# Antibody replacements at the DegU interface

The target is the bacterial transcriptional regulatory protein DegU.

Target sequence: MEKLPQKPPEELILTGLVDTLELLVAQAQAYERALPLDNYPARAAVAMLGELARQALSEARDVAARVTPSTPAAHPFSPREYQVLTLVAQGLTNREIAYRLGISDRTVQFHINMIFNKTGAQSRTEAVAMALSRRWLEVET

Starting antibody Fv, numbered sequentially along each chain: VH: QVQLVQSGAEVKKPGASVKVSCKASGYTSTEILMHWVRQAPGQGLEWMGYIDPEDGEIKYNEKFKGKATMTSDTSASTAYMELSSLRSDDTAVYYCARQDLDKNSGMDYWGQGTTVTVSS VL: DIVMTQSPSTLSASVGDRVTITCKASQSVNNWLAWYQQKPGKAPKLLISDATTLQSGVPSRFSGSGSGTEFTLTISSLQPDDFATYFCQQLKRVPFTFGQGTKLEIK

Predicted structure:
Amino acid sequence: MEKLPQKPPEELILTGLVDTLELLVAQAQAYERALPLDNYPARAAVAMLGELARQALSEARDVAARVTPSTPAAHPFSPREYQVLTLVAQGLTNREIAYRLGISDRTVQFHINMIFNKTGAQSRTEAVAMALSRRWLEVET
Amino acid sequence: QVQLVQSGAEVKKPGASVKVSCKASGYTSTEILMHWVRQAPGQGLEWMGYIDPEDGEIKYNEKFKGKATMTSDTSASTAYMELSSLRSDDTAVYYCARQDLDKNSGMDYWGQGTTVTVSS
Amino acid sequence: DIVMTQSPSTLSASVGDRVTITCKASQSVNNWLAWYQQKPGKAPKLLISDATTLQSGVPSRFSGSGSGTEFTLTISSLQPDDFATYFCQQLKRVPFTFGQGTKLEIK
């Protein structure tokens, strides 16, 4: 029987906190849209609460990132293929990738062809999307 | 001058194994793949796979997965291919061939070939 | 697998003839195509890479053309040294398949 994945208790608490703060920000925005435009005191109060909630959300996300460091998932790519795929995901052209890596455009395209082979993709965009959906690649924020 | 020198001819019985070597010299590029290609008597060329000797990445033609095992010894500049559980239809000439990814899309240097004969 | 189909399988020609050999891929290989020459008992020799690029030391009477799914090797004026078997190979998708070969014989 497969073992269920478990997260540390502090990670679960932080996830719950982030979710709650996201809801709070969303509610503040909803009240801002619903309040009459000439109700200056209520609109000012809701704007202040919304800003505080956004600041708290930002801080909670920073803490969560420190407790739950992102790690790359296992993937089928060679070290060179992974480098190439990462740069494709950043929107670089083959020429730019080749320059960055100190290899030829042909060598870049060879690795892209092998990435297509491994993902089943028929385009650069599809290859990135499939890799992201399978958690073989992570996008930096 | 680029050279690929393969090990000598082998005569084996069915069920045996054989390990063919391919020693490379005369180049220092880092974007080299070593391919293996077989040619049965009177037949065409059949791609078996490649190994990247720098990082150990290997690609097999699925037809030969489980039959062929490719390895390399970078310190000796030598690639190897082992064929297991030999059958009479494994009788062929086996070539190693290098591809320089930075130069071209083909295999520009070939070993002399190693004849493997499987007979009872 | 990408199937590479060469035509003709055998070609008879005389010295001085212009000959063409065609290679068709079952799906696009862009320009990831190579041409090889093989003489009996010898390893193949790379003639053309990237569909059209003549390799160093290969006589200029050899030329390659095409892209995608259809490729042609042309020998503009056949010489005695050119009687051999010719193979195409795609290198876009694993397995990197060869055509079945074209044997060029003296008429």
């Amino acid at each position: 029987m497969e073992k269920l994945p478990q997260k540390p208790p502090e990670e679960l608490i932080l996830t719950g906190l982030v979710d709650t703060l996201e809801l709070l920000v969303a509610q503040a925005q909803a009240y801002e849209r619903a309040l009459p435009l000439d109700n200056y005191p209520a609109r000012a109060a809701v704007a202040m609460l919304g800003e505080l909630a956004r600041q708290a959300l930002s801080e909670a996300r920073d803490v969560a990132a420190r407790v739950t460091p992102s790690t790359p998932a296992a993937h089928p790519f060679s070290p060179r293929e992974y480098q190439v795929l990462t740069l494709v995901a950043q929107g670089l052209t083959n020429r730019e990738i080749a320059y960055r890596l100190g290899i030829s455009d042909r060598t870049v395209q060879f690795h892209i062809n092998m990435i297509f082979n491994k993902t089943g993709a028929q385009s650069r965009t599809e290859a990135v999307a499939m890799a992201l959906s399978r958690r073989w690649l992570e996008v930096e924020t | 001058q680029v050279q690929l020198v393969q090990s000598g001819a082998e005569v084996k019985k069915p069920g045996a194994s054989v390990k063919v070597s391919c020693k490379a010299s005369g180049y220092t590029s880092t974007e080299i793949l070593m391919h293996w290609v077989r040619q049965a008597p009177g037949q065409g060329l059949e791609w078996m796979g490649y190994i990247d000797p720098e990082d150990g990445e290997i690609k097999y033609n699925e037809k030969f997965k489980g039959k062929a095992t490719m390895t390399s010894d970078t310190s000796a500049s030598t690639a190897y291919m082992e064929l297991s559980s030999l059958r009479s239809d494994d009788t062929a000439v086996y070539y190693c061939a290098r591809q320089d990814l930075d130069k071209n899309s083909g295999m520009d240097y070939w070993g002399q070939g190693t004849t493997v004969t499987v007979s009872s | 697998d990408i199937v590479m189909t060469q035509s003709p399988s055998t070609l008879s020609a005389s010295v001085g003839d212009r000959v063409t050999i065609t290679c068709k891929a079952s799906q696009s290989v862009n320009n990831w195509l190579a041409w090889y020459q093989q003489k009996p008992g010898k390893a193949p020799k790379l003639l053309i890479s990237d569909a059209t690029t003549l390799q160093s030391g290969v006589p200029s009477r050899f030329s390659g053309s095409g892209s995608g799914t259809e490729f042609t090797l042309t020998i503009s004026s056949l010489q005695p040294d050119d009687f051999a078997t010719y193979f195409c190979q795609q290198l876009k998708r694993v397995p990197f398949t060869f055509g079945q070969g074209t044997k060029l014989e003296i008429k």

All structures and binding outcomes here are computed predictions, not measurements.

## The loops around DegU's Arg106–Lys118 helix

Heavy-chain Asn104 only brushes target Arg106, and light-chain Lys92 grazes target Asn113 and Met114. What does heavy-chain p.Asn104Tyr + light-chain p.Lys92His do to the interaction?

It loosens the predicted interaction, so the starting design remains the current lead. The variant cannot be placed reliably on DegU, leaving no contacts to explain the loss.

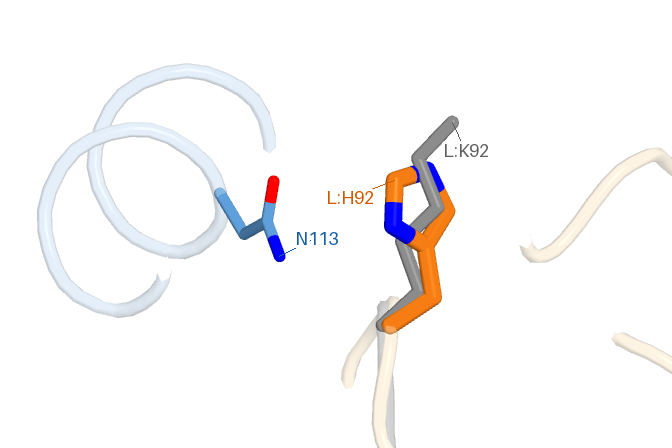
Light-chain p.Lys92His is overlaid on the earlier pose near target Asn113, with the old side chain gray, the new one orange and the target blue. Here and below, any dashes link polar atoms that lie close in one sampled model; only those that persist from model to model count as bonds in the text.

Heavy-chain Lys59 sits near another positive charge, target Lys118. Is heavy-chain p.Lys59Asp a gain, a loss or a wash?

A predicted gain, and it becomes the current lead. Asp59 makes no lasting target contact, so the benefit probably comes from removing repulsion.

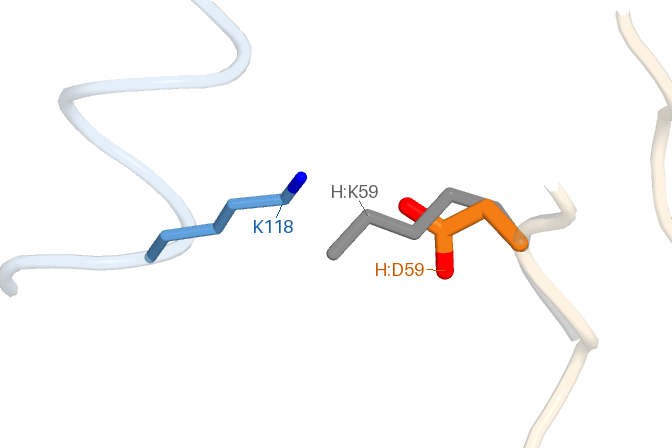
Heavy-chain p.Lys59Asp is shown with target Lys118.

Heavy-chain Lys103 hydrogen-bonds through its backbone to target Arg106, and light-chain Arg93 rests against target Asn117. How would you characterise the effect of heavy-chain p.Lys103Leu + light-chain p.Arg93Lys?

Unfavourable: predicted binding suffers, and neither replacement is kept. Lys93 still meets Asn117, but Leu103 only skims Arg106. The lost hydrogen bond may matter, though neither replacement is tested alone.

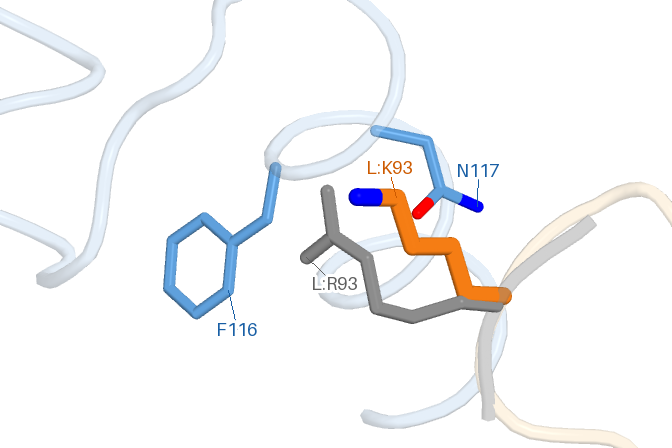
Light-chain p.Arg93Lys is shown with target Phe116 and Asn117.

## Around target Phe110 and Met114

Heavy-chain Leu33 and Leu101 both lie against target Phe110, and Leu101 also touches target Thr107, making a backbone hydrogen bond. Could heavy-chain p.Leu33Glu + p.Leu101His give a tighter hold?

No, the modelled hold is far looser, and the current lead stands. No dependable pose emerges, but charged or polar side chains plausibly suit a phenyl ring less well than leucines do.

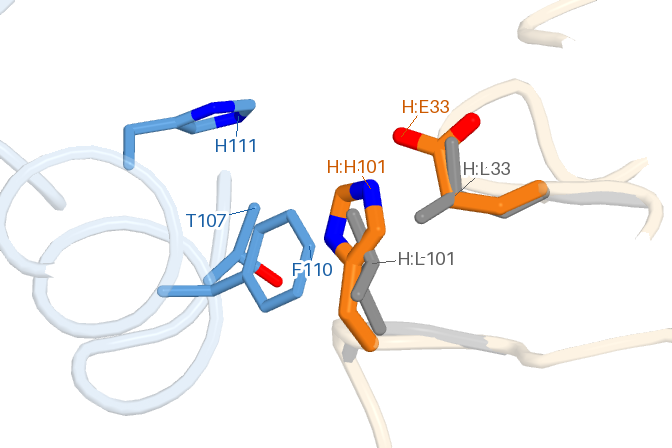
Heavy-chain p.Leu33Glu + p.Leu101His is overlaid on the earlier pose beside target Thr107, Phe110 and His111.

Light-chain Phe96 contacts target Met114 and shares target Phe110 with heavy-chain Leu101. Could heavy-chain p.Leu101Val + light-chain p.Phe96Leu cost the binder some grip?

Yes, the predicted grip loosens sharply, and the pair is dropped. The pose is again uncertain. Both new residues are hydrophobic but smaller, suggesting that size and shape matter too.

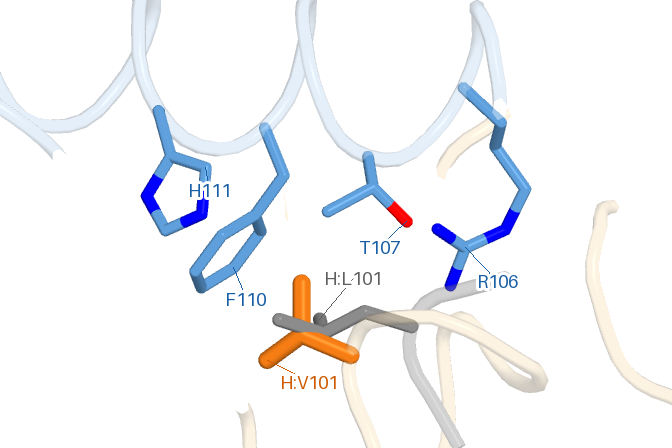
Heavy-chain p.Leu101Val is shown with target Arg106, Thr107, Phe110 and His111.

Light-chain Val94 lightly touches target Met114 and Asn117. Is light-chain p.Val94Thr better than, worse than or the same as the current lead?

About the same in predicted binding, so valine stays. Threonine keeps both faint contacts, probably because it has a similar branched shape.

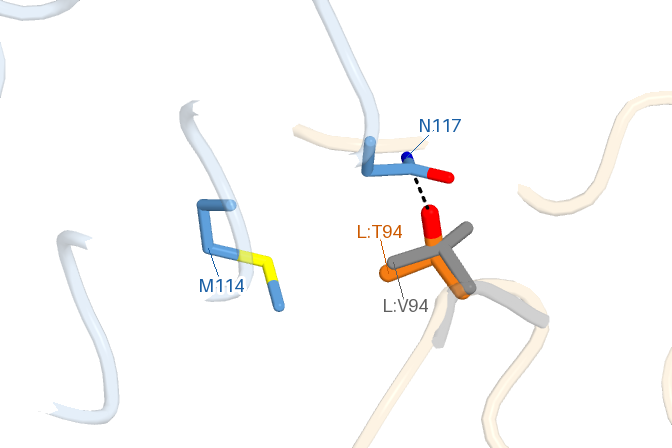
Light-chain p.Val94Thr is shown with target Met114 and Asn117.

## The helix ends, near target Arg106 and Asn117

Heavy-chain Asp102 hydrogen-bonds to target Ser104, Arg106 and Thr107, while light-chain Lys92 grazes target Asn113, Met114 and Asn117. What does heavy-chain p.Asp102Ser + light-chain p.Lys92Leu do to the interaction?

It tightens the computed interaction, and both replacements carry forward. Leu92 settles against Asn113 and bonds through its backbone to Asn117. Ser102 keeps only slight contacts, but heavy-chain Glu31 takes up hydrogen bonds to target Ser104 and Thr107, leaving its salt bridge with target Arg80. The gains apparently outweigh the losses, though neither replacement can claim sole credit.

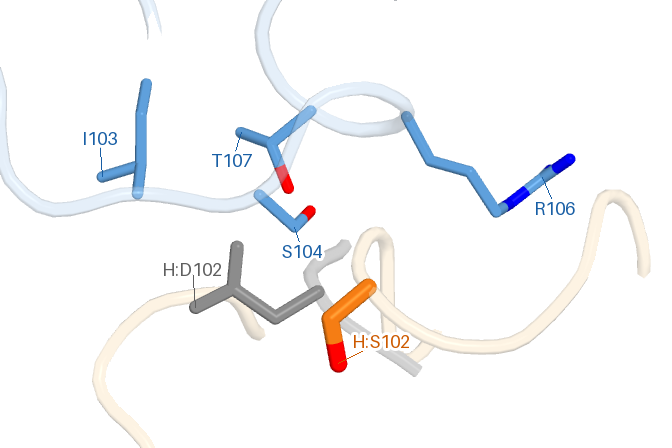
Heavy-chain p.Asp102Ser is shown with target Ile103, Ser104, Arg106 and Thr107.

Heavy-chain Asn104 now makes a backbone hydrogen bond to target Arg106, while light-chain Leu92 holds target Asn113 and Asn117. Is heavy-chain p.Asn104Glu + light-chain p.Leu92Ser a gain, a loss or a wash?

A predicted loss, so the current lead is unchanged. Despite its opposite charge, Glu104 hardly touches Arg106. Ser92 loses the Asn117 bond and may be too small to cover Asn113.

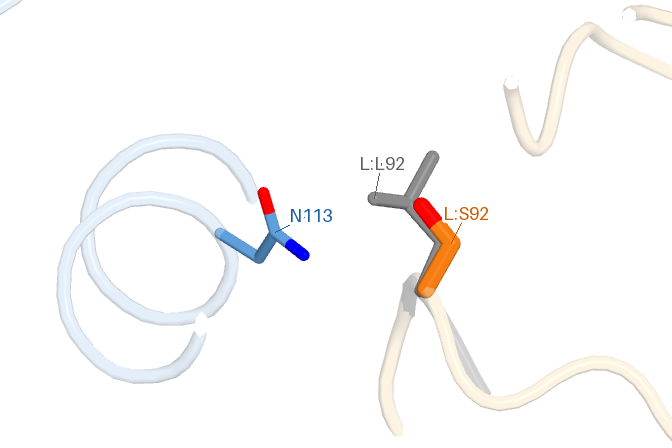
Light-chain p.Leu92Ser is shown near target Asn113, with the old binder overlaid on the new pose.

Heavy-chain Asn104 thus retains its bond to target Arg106, whereas light-chain Asn31 has no regular target partner. How would you characterise heavy-chain p.Asn104Gly + light-chain p.Asn31Asp?

Favourable: predicted binding improves, and this variant becomes the current lead. Gly104 gives up the hydrogen bond, but Asp31 forms a salt bridge with Arg106, and light-chain Trp32 lies against that arginine. Charge pairing is a plausible reason, although glycine's flexibility may contribute.

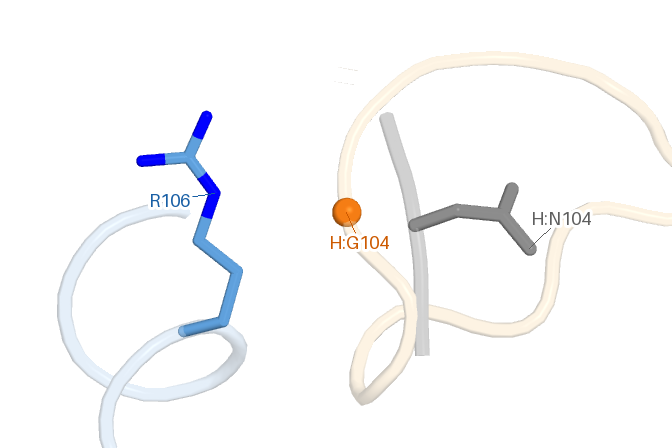
Heavy-chain p.Asn104Gly is shown near target Arg106, with the old binder overlaid on the new pose.

The backbone of light-chain Val94 now hydrogen-bonds to target Asn117. Could light-chain p.Val94Thr give a tighter hold in this setting?

No, the predicted hold stays similar, and valine remains. Thr94 also hydrogen-bonds to Asn117, apparently an even exchange.

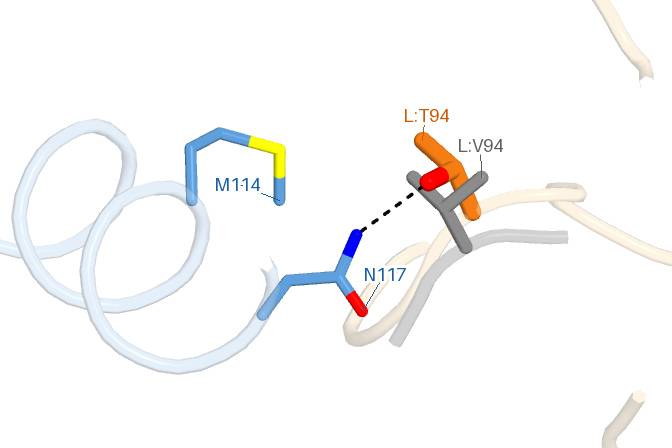
Light-chain p.Val94Thr appears beside target Met114 and Asn117.

Heavy-chain Ser102 has a backbone hydrogen bond to target Thr107, and light-chain Trp32 spans target Arg106, Gln109, Phe110 and Asn113. Could heavy-chain p.Ser102Leu + light-chain p.Trp32Glu cost some grip?

Yes, the modelled grip loosens greatly, and both are discarded. Glu32 forms a salt bridge with Arg106, but light-chain Asp31 loses its own, and Leu102 lacks the Thr107 bond. An added charge probably cannot stand in for a broad ring, though the leucine may share the blame.

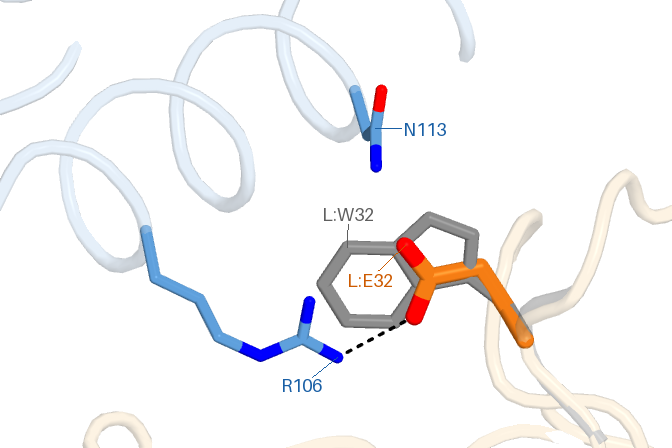
Light-chain p.Trp32Glu is shown near target Arg106 and Asn113, with the old binder overlaid on the new pose.

## Target Lys118 and the light-chain face

Heavy-chain Asp59 just reaches target Met114, and light-chain Leu91 makes no consistent target contact. Is heavy-chain p.Asp59Tyr + light-chain p.Leu91Phe better, worse or the same for binding?

Better, by prediction, and it becomes the current lead. Tyr59 lies against target Met114 and Lys118, plausibly matching their long nonpolar segments. Heavy-chain Tyr50 also shifts from target Phe110 to Met114. Phe91 has no steady target contact, but an indirect contribution is possible.

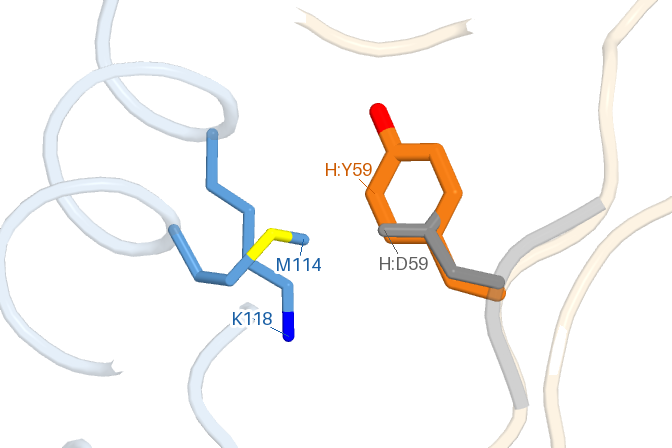
Heavy-chain p.Asp59Tyr is shown with target Met114 and Lys118.

Light-chain Trp32 covers target Arg106, Gln109 and Phe110, while light-chain Arg93 brushes target Phe116 and Asn117. What does light-chain p.Trp32Ser + p.Arg93Gln do to the interaction?

It greatly loosens the predicted interaction, so the current lead stands. Gln93 still brushes Asn117, but Ser32 loses steady contact, and the salt bridge from light-chain Asp31 to Arg106 disappears. Both variants lacking the tryptophan fare badly, suggesting that its ring matters.

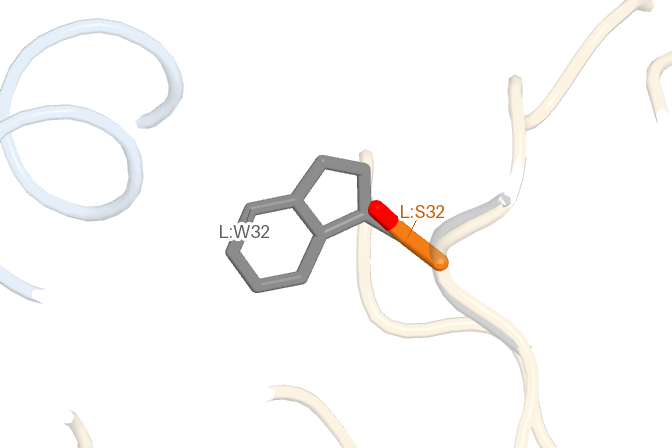
Light-chain p.Trp32Ser is shown with the old binder overlaid on the new pose and no target residue close enough to draw.

Heavy-chain Glu57 touches target Ser78 and forms a salt bridge with target Lys118, close to the like-charged target Glu81. Light-chain Arg93 still brushes target Phe116 and Asn117. Is heavy-chain p.Glu57Asp + light-chain p.Arg93Lys a gain, a loss or a wash?

A predicted wash, and neither is adopted. Asp57 keeps the same partners and Lys93 grazes Asn117, as might be expected when both charges are preserved.

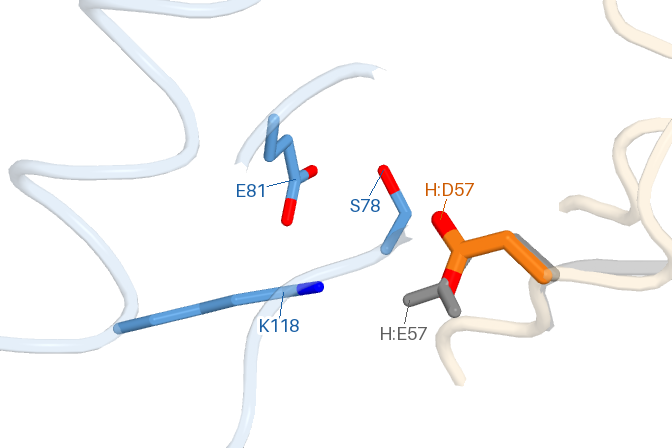
Heavy-chain p.Glu57Asp is shown with target Ser78, Glu81 and Lys118.

## The whole interface

The best design carries heavy-chain p.Lys59Tyr + p.Asp102Ser + p.Asn104Gly and light-chain p.Asn31Asp + p.Leu91Phe + p.Lys92Leu. It is predicted to bind far better than the start, with a confidently modelled interface.

Final sequence: VH: QVQLVQSGAEVKKPGASVKVSCKASGYTSTEILMHWVRQAPGQGLEWMGYIDPEDGEIYYNEKFKGKATMTSDTSASTAYMELSSLRSDDTAVYYCARQDLSKGSGMDYWGQGTTVTVSS VL: DIVMTQSPSTLSASVGDRVTITCKASQSVNDWLAWYQQKPGKAPKLLISDATTLQSGVPSRFSGSGSGTEFTLTISSLQPDDFATYFCQQFLRVPFTFGQGTKLEIK

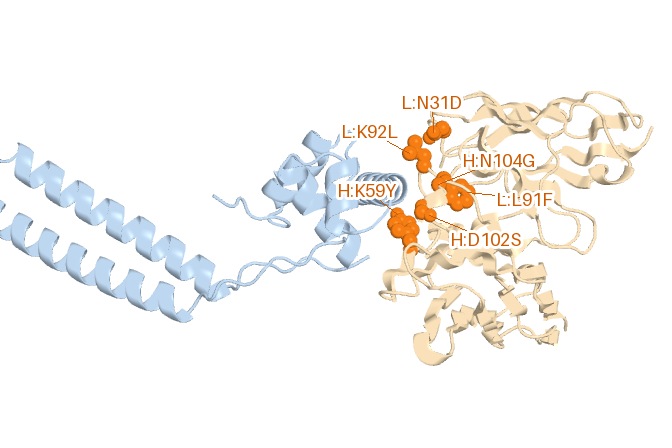
The final complex shows DegU in pale blue and the binder in pale orange, with side chains that differ from the start as orange spheres.

The predictions favour large nonpolar side chains around target Phe110: heavy-chain Leu33 and Leu101, and light-chain Trp32 and Phe96. Further along, they favour heavy-chain Tyr59 against target Met114 and Lys118, and light-chain Leu92 against target Asn113.

Acidic residues flank this core in the best model. Light-chain Asp31 and Asp50 pair with target Arg106, heavy-chain Glu57 pairs with target Lys118, and heavy-chain Glu31 hydrogen-bonds to target Ser104 and Thr107. Small residues fit heavy-chain positions 102 and 104, and light-chain position 94 accepts valine or threonine.

The predictions argue against lysine at heavy-chain position 59 and, on the evidence of paired replacements, against shrinking the residues around target Phe110 or making them polar.